This site asks a binder to handle several kinds of chemistry at once. On the toxin YoeB from Nitrospirota, nonpolar helix side chains lie among acidic and basic residues, next to a strand with polar groups of its own. A binder has to cover the greasy parts while leaving the charges either paired or in water.

Target: MTEICTTATFDELFLKLPKKIQAKTEEKTRLFRENHFNPILRTEKLHPRGHDVWSFRVDVHYRIVFKFTGKDTVEFRFVGHYNQIYDYNIFRE

Starting antibody Fv: VH: QVQLQQSGAELVRPGTSVKVSCKASGYTFTDYLMQWIKQRPGQGLEWIGVINPGKGKIDYNANFKGKATLTADKSSSIVYMQLSSLTSDDSAVYFCARVDIVLGEQKSYWGQGTTLTVSS VL: DVVMTQTPLSLPVSLGDQASISCSSSQSLLDSNGYTLLHWYLQKPGQSPKLLIYKVSNRASGVPDRFSGSGSGTYFTLKISRVEAEDLGVYFCSQSDLYTATFGGGTKLEIK

The predicted pose of the binder on its target:
Amino acid sequence: MTEICTTATFDELFLKLPKKIQAKTEEKTRLFRENHFNPILRTEKLHPRGHDVWSFRVDVHYRIVFKFTGKDTVEFRFVGHYNQIYDYNIFRE
Amino acid sequence: QVQLQQSGAELVRPGTSVKVSCKASGYTFTDYLMQWIKQRPGQGLEWIGVINPGKGKIDYNANFKGKATLTADKSSSIVYMQLSSLTSDDSAVYFCARVDIVLGEQKSYWGQGTTLTVSS
Amino acid sequence: DVVMTQTPLSLPVSLGDQASISCSSSQSLLDSNGYTLLHWYLQKPGQSPKLLIYKVSNRASGVPDRFSGSGSGTYFTLKISRVEAEDLGVYFCSQSDLYTATFGGGTKLEIK
């Protein structure tokens, strides 16, 4: 199973989400924990690809952005509307 | 490996100030909150406050406003807690701890503690 | 400000007994989004606190399954099904959100 850590920025963003989206995020995170490449999640590497930063879908409009920190360990860096992803410093090392 | 290494024990006189440090390693310092906790001998835990080293946001327990001041040095990955106007009530062990709270597996990273003795 | 109250303050037990520790809060810990950030720690003599249970009922990594947490709203319970010598120490509940935290006063688990 995939082990998840969340950053302070992720936590702040998550707590501001509408209740419905928080619930979807928990559901999709459960699927992600079982298999981070579950096809339903549409997990993809973001551009520029050299940073090795990824996203998966919460729903049509909402995404989680994460980075692998080990084989089965990840760090969630962002959750929110896909239009807002690049407003955050998601590519930092 | 995440580590929080605190500065050594302090023996100080009443009315003075002291600055305790907490050096973080093994993770991106600016991505996680750092809190401070006080424990008097044989007593429970008192939350002092928290700092976001990335954003600089700080929040204090009302009981520690004016007593404790939190700062962070991003370049060295150190959080500081300064205690002012020391009295015997400030004699305690002080811990720094990283905050992890919402969706992931909860991790618990605490410093080893810094003993402060305020003695005339 | 949330006040956390633990009972009992001291809990003498025999090895192999079940132990039950309670934590109550002055306000509901169920936030408007359905989350309850209520945690349990064990502090052994001379050590930093160690996380046992997070978010009411989830065991931290390496914590034996004889530890279980339950509760909702304002009342929460930590149970140890069969106390072992390594379980002795002081137990703390805590509640948090991102920028605040509060600890209970502690419960000392000790041998009769």

Binder residues are marked HC (heavy chain) or LC (light chain) and numbered sequentially along each chain; unmarked residues belong to the target. All structures and outcomes here are computed, and no binding has been measured. Each design is compared with the reference, the best design up to that point.

## Design 1: around E12

HC K55 forms a salt bridge with E12, and LC L98 rests against D11, E12 and L15. How does HC K55R + LC L98I alter recognition of the target?

Predicted recognition worsens. Both new residues keep the old partners, although HC V102 loses contact with F14. A subtle change in fit may be responsible, but the contacts do not single out either substitution.

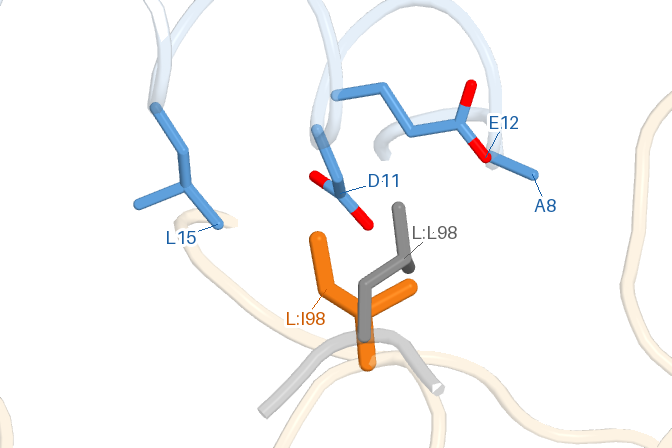
LC L98I beside A8, D11, E12 and L15, with the old side chain gray, the new one orange and target residues blue. Dashes in these pictures mark polar contacts in a single prediction; the description keeps to bonds found in a majority of the models.

## Design 2: charge and polarity

HC D31 pairs with R92, HC L103 lies against F10 and F14, and HC K107 pairs with E3. How does HC D31K + HC L103Q + HC K107T bind compared with the reference?

It is predicted to bind far more weakly, and no reliable pose emerges. Reversing a charge near R92, making a hydrophobic contact polar and removing the partner of E3 could each contribute.

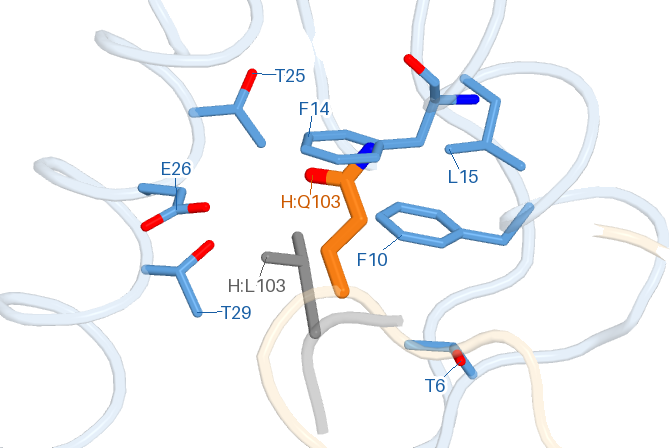
HC L103Q, laid onto the earlier pose, near F10, F14 and L15.

## Design 3: a larger ring, a shorter chain

HC Y32 touches T7 and hydrogen-bonds to E75, while HC K107 bridges to E3. Weaker or stronger: the binder with HC Y32W + HC K107S?

Much weaker, by prediction, again with no trustworthy placement. Tryptophan lacks the tyrosine hydroxyl and serine cannot form a salt bridge, so either loss may matter.

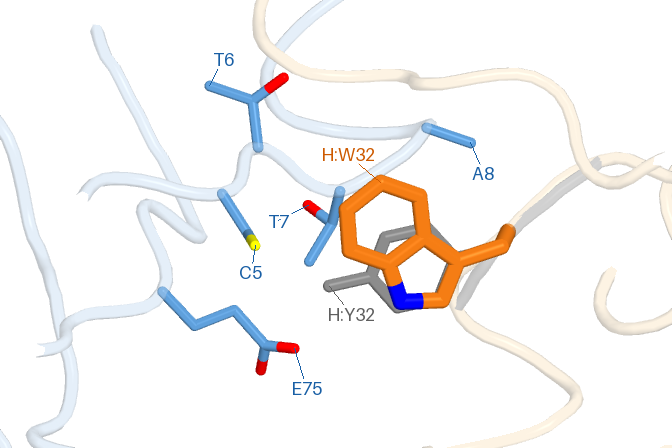
HC Y32W, laid onto the earlier pose, near T6, T7 and E75.

## Design 4: acids in HC CDR3

HC D100 has no steady target contact. HC E105 touches E3, hydrogen-bonds to the I4 backbone and forms a salt bridge with R33. What does HC D100Q + HC E105Y do to recognition?

Modelled recognition improves, and this becomes the reference. HC Y105 lies against R33, giving up the old polar bonds, and HC Q100 grazes C5, T6 and D11. HC Y32 gains contact with C5 and T6. Removing negative charge near E3 and D11 may help, though the substitutions cannot be judged separately.

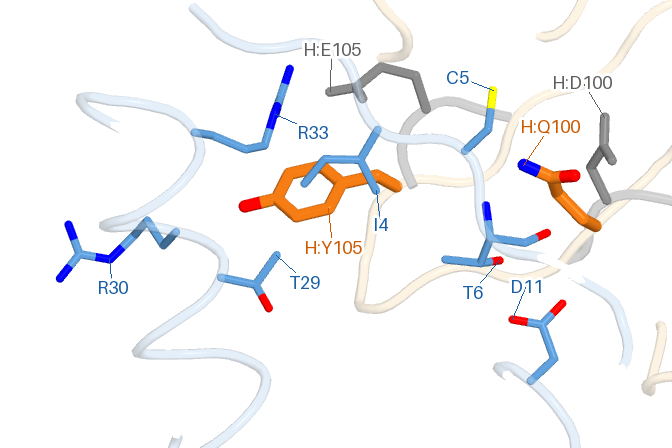
HC D100Q + HC E105Y with I4, C5, T6, D11 and R33.

## Design 5: moving an aromatic ring

LC Y35 contacts F14 and Q22 and hydrogen-bonds to E26; LC L98 now touches E12. Describe how LC Y35V + LC L98F binds relative to the reference.

Its computed binding is about the same, so the reference stands. LC V35 only brushes Q22, while LC F98 spreads over A8, D11, E12 and L15. A gain may offset a loss, or both may matter little.

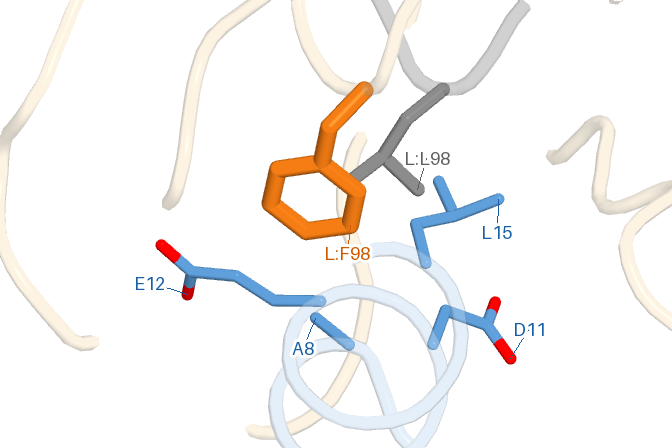
LC L98F against A8, D11, E12 and L15.

## Design 6: along the helices

HC L33 touches A8, HC V102 lightly touches T6 and D11, and LC Y35 contacts F14, Q22 and E26. Is HC L33F + HC V102K + LC Y35H weaker or stronger?

Weaker, in the prediction. HC F33 adds E12, HC K102 lies against D11 without a salt bridge, and LC H35 keeps only E26. HC Y32 loses packing with T6 and E75. An unpaired lysine in the interface is one plausible cost.

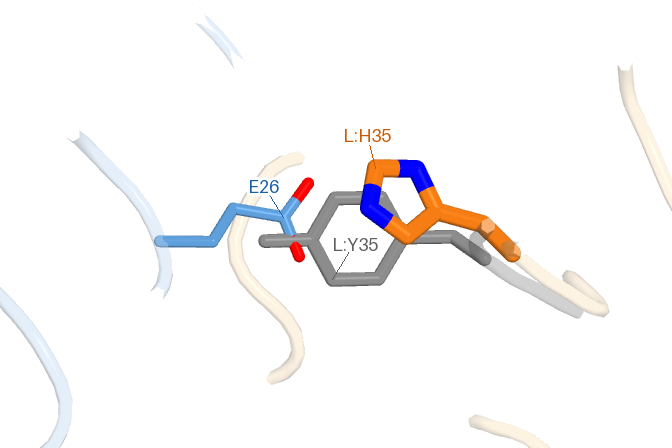
LC Y35H at E26, with the old binder laid onto the new pose.

## Design 7: near the target's tail

HC D31 touches T7, bonds backbone to backbone with A8 and pairs with R92, but sits near the like charge of E75. HC G54 and LC A101 make no steady contact. How does HC D31E + HC G54Y + LC A101M change recognition?

Predicted recognition improves, and all three are carried forward. HC E31 keeps the backbone bond and salt bridge and now lies against R92, without the close approach to E75. HC Y54 skims N89, while LC M101 stays off the target. The longer acid may place its charge better, but it is not tested alone.

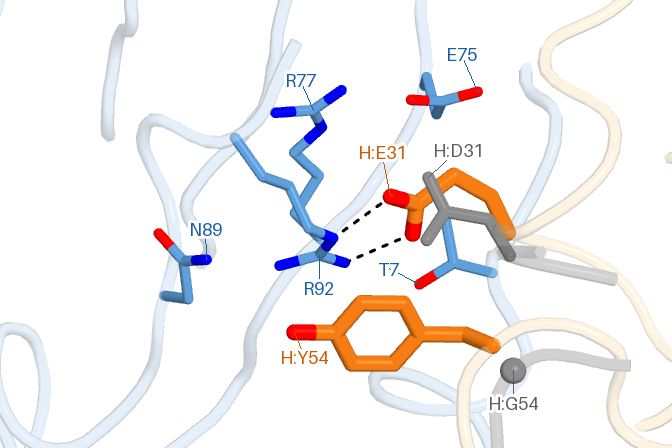
HC D31E + HC G54Y near T7, E75, N89 and R92.

## Design 8: position 98 in each chain

HC R98 only grazes C5, and LC L98 contacts D11 and E12. How does HC R98T + LC L98F compare with the reference in binding?

It is expected to bind far more weakly. HC T98 has no steady contact, and LC F98 covers the same patch as in design 5. Since that design tolerates the phenylalanine, suspicion falls on losing the arginine, which may support HC CDR3 from its base.

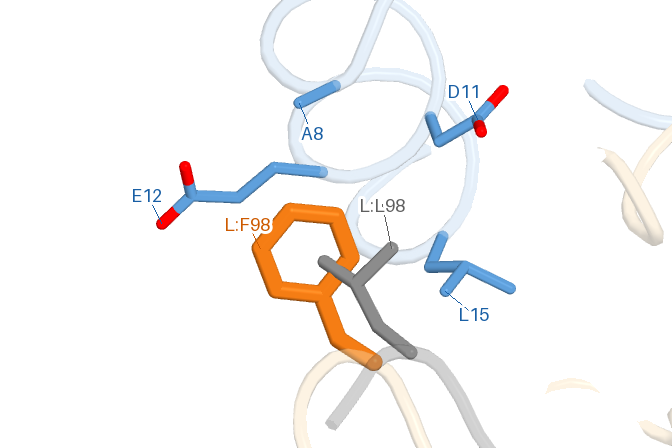
LC L98F beside A8, D11, E12 and L15.

## Design 9: neighbours in LC CDR1

LC G34 is in slight contact with K19, and LC Y35 meets F14, Q22 and E26. Weaker or stronger: LC G34M + LC Y35I?

Neither, as modelled, and the reference stays. LC M34 leans on K19 and LC I35 keeps F14, while LC S32 loses a hydrogen bond to K19. As in design 5, the bond from LC Y35 to E26 appears dispensable, at least when other packing is added.

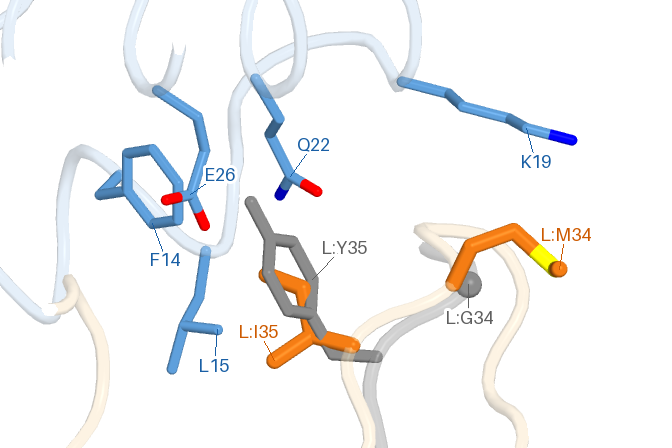
LC G34M + LC Y35I with F14, K19, Q22 and E26.

## Design 10: beside the first strand

HC Y32 covers C5, T6 and T7 and hydrogen-bonds to E75; HC R98 brushes C5. How does HC Y32M + HC R98L affect recognition?

Computed recognition worsens sharply. HC M32 keeps only a faint contact with T6, HC L98 has none, and several LC contacts disappear. Methionine offers neither a flat ring nor a hydroxyl, though losing the arginine could also explain the drop.

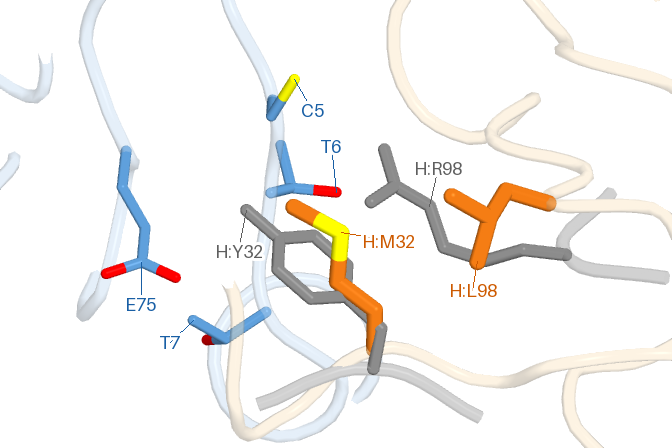
HC Y32M + HC R98L near C5, T6, T7 and E75.

## Design 11: facing E75 and E26

HC T28 grazes E75, HC Y32 hydrogen-bonds to it, and LC K55 forms a salt bridge with E26. Describe the binding of HC T28Y + HC Y32V + LC K55H against the reference.

It is predicted to bind much more weakly. HC Y28 reaches T69, but HC V32 only skims C5, T6 and E75, and LC H55 loses the salt bridge. Both acids lose a polar partner, a likely cost.

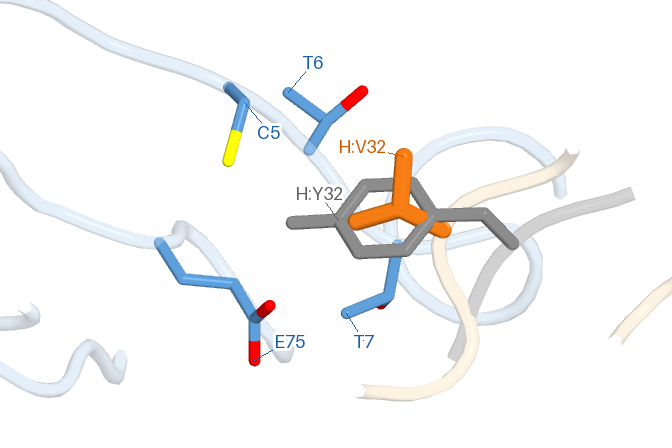
HC Y32V near C5, T6, T7 and E75.

## Design 12: two peripheral tyrosines

HC Y54 lightly touches N89, as HC Y109 does E3. Does HC Y54R + HC Y109P make the binder weaker or stronger?

Far weaker, by computation. HC R54 hydrogen-bonds to the E93 backbone but brings positive charge near R92. HC P109 makes no steady contact, and several LC contacts are lost. Repulsion is plausible, as is distortion of HC CDR3 by proline.

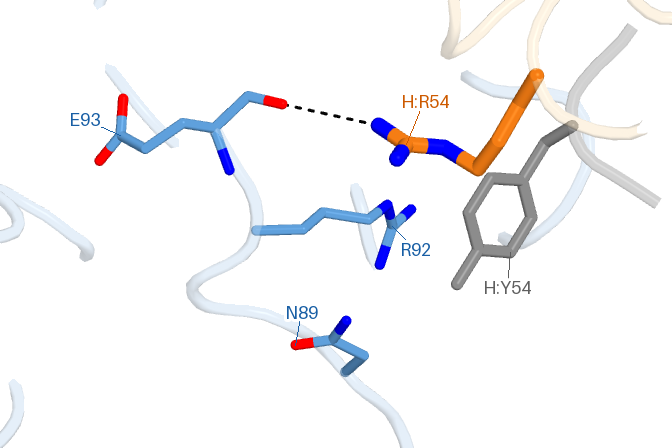
HC Y54R with N89, R92 and E93.

## Design 13: the ends of HC CDR3

HC R98 just reaches C5, and HC K107 now only brushes E3. How does HC R98F + HC K107R alter recognition?

Predicted recognition is much worse. HC R107 gains a salt bridge with E3, while HC F98 makes no steady contact. Every design replacing HC R98 falls steeply, suggesting a structural or electrostatic role that its slight contact does not reveal.

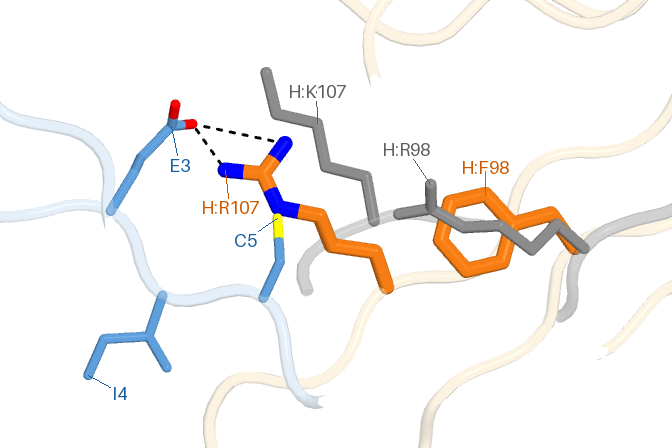
HC R98F + HC K107R near E3, I4 and C5.

## Design 14: neighbours in HC CDR2

HC Y54 and HC K55 make glancing contacts with N89 and E12, respectively. How does HC Y54H + HC K55N bind compared with the reference?

Modelled binding is weaker. Neither replacement holds a steady contact, and LC S32 loses its bond to K19. The shorter side chains may simply fail to reach.

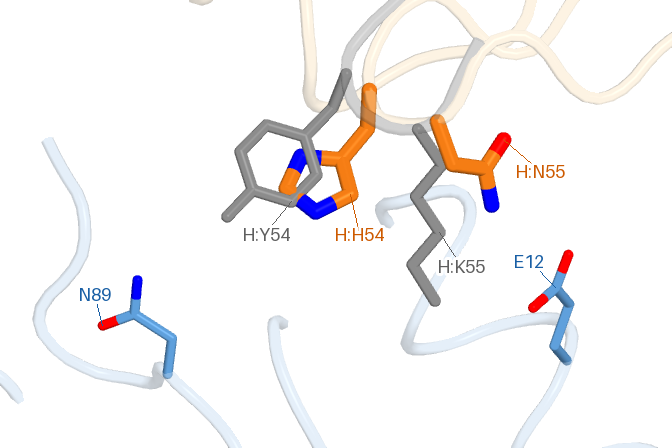
HC Y54H + HC K55N with E12 and N89.

## Design 15: an amide and an acid

HC Q106 hydrogen-bonds to T6, and LC D31 has no steady contact. Weaker or stronger: the binder with HC Q106N + LC D31L?

Stronger, by prediction, and both are kept. HC N106 nestles against T6, bonding to its side chain and backbone, while LC L31 grazes L15. HC T28 gains a hydrogen bond to E75, and HC Y54 one to N89. The shorter amide may fit more closely, though LC D31L could also contribute.

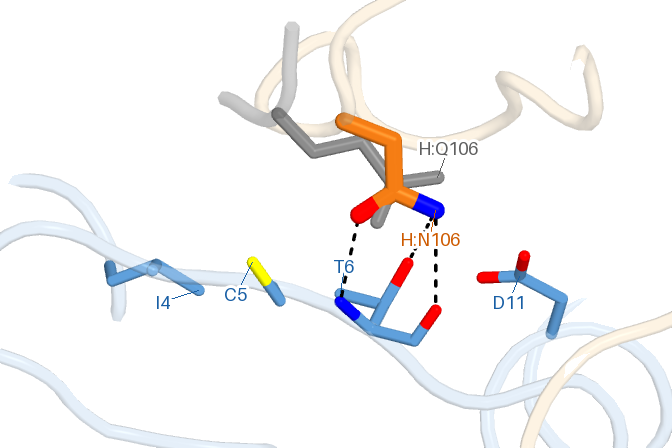
HC Q106N with I4, C5, T6 and D11.

## What this target wants

Design 15 is the best overall, predicted to bind far better than the start through a confidently modelled interface. It carries HC D31E + HC G54Y + HC D100Q + HC E105Y + HC Q106N + LC D31L + LC A101M.

Final sequence: VH: QVQLQQSGAELVRPGTSVKVSCKASGYTFTEYLMQWIKQRPGQGLEWIGVINPYKGKIDYNANFKGKATLTADKSSSIVYMQLSSLTSDDSAVYFCARVQIVLGYNKSYWGQGTTLTVSS VL: DVVMTQTPLSLPVSLGDQASISCSSSQSLLLSNGYTLLHWYLQKPGQSPKLLIYKVSNRASGVPDRFSGSGSGTYFTLKISRVEAEDLGVYFCSQSDLYTMTFGGGTKLEIK

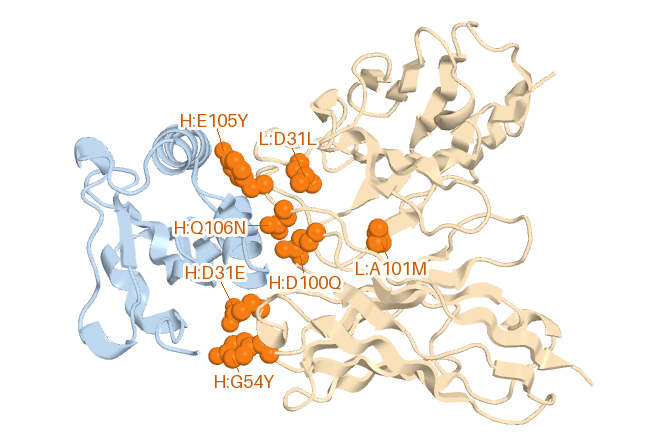
The final complex, with the target pale blue, the binder pale orange and side chains that differ from the start as orange spheres.

Because substitutions come in groups, preferences at single positions remain inferences. The predictions favor an acid at HC 31 for R77 and R92, and tyrosines at HC 32 for C5, T7 and E75, HC 54 for N89 and R92, and HC 105 for I4, T29 and R33. Neutral amides at HC 100 and HC 106 suit D11 and T6. Aliphatic side chains at HC 33, HC 102, HC 103 and LC 98 cover A8, F10, F14 and L15. LC N33 and LC Y35 hold Q22 and E26, although LC 35 can tolerate smaller nonpolar residues.

The predictions argue against replacing HC Y32 or HC R98, placing positive charge near R92, making the hydrophobic contacts polar or charged, and putting proline at HC 109.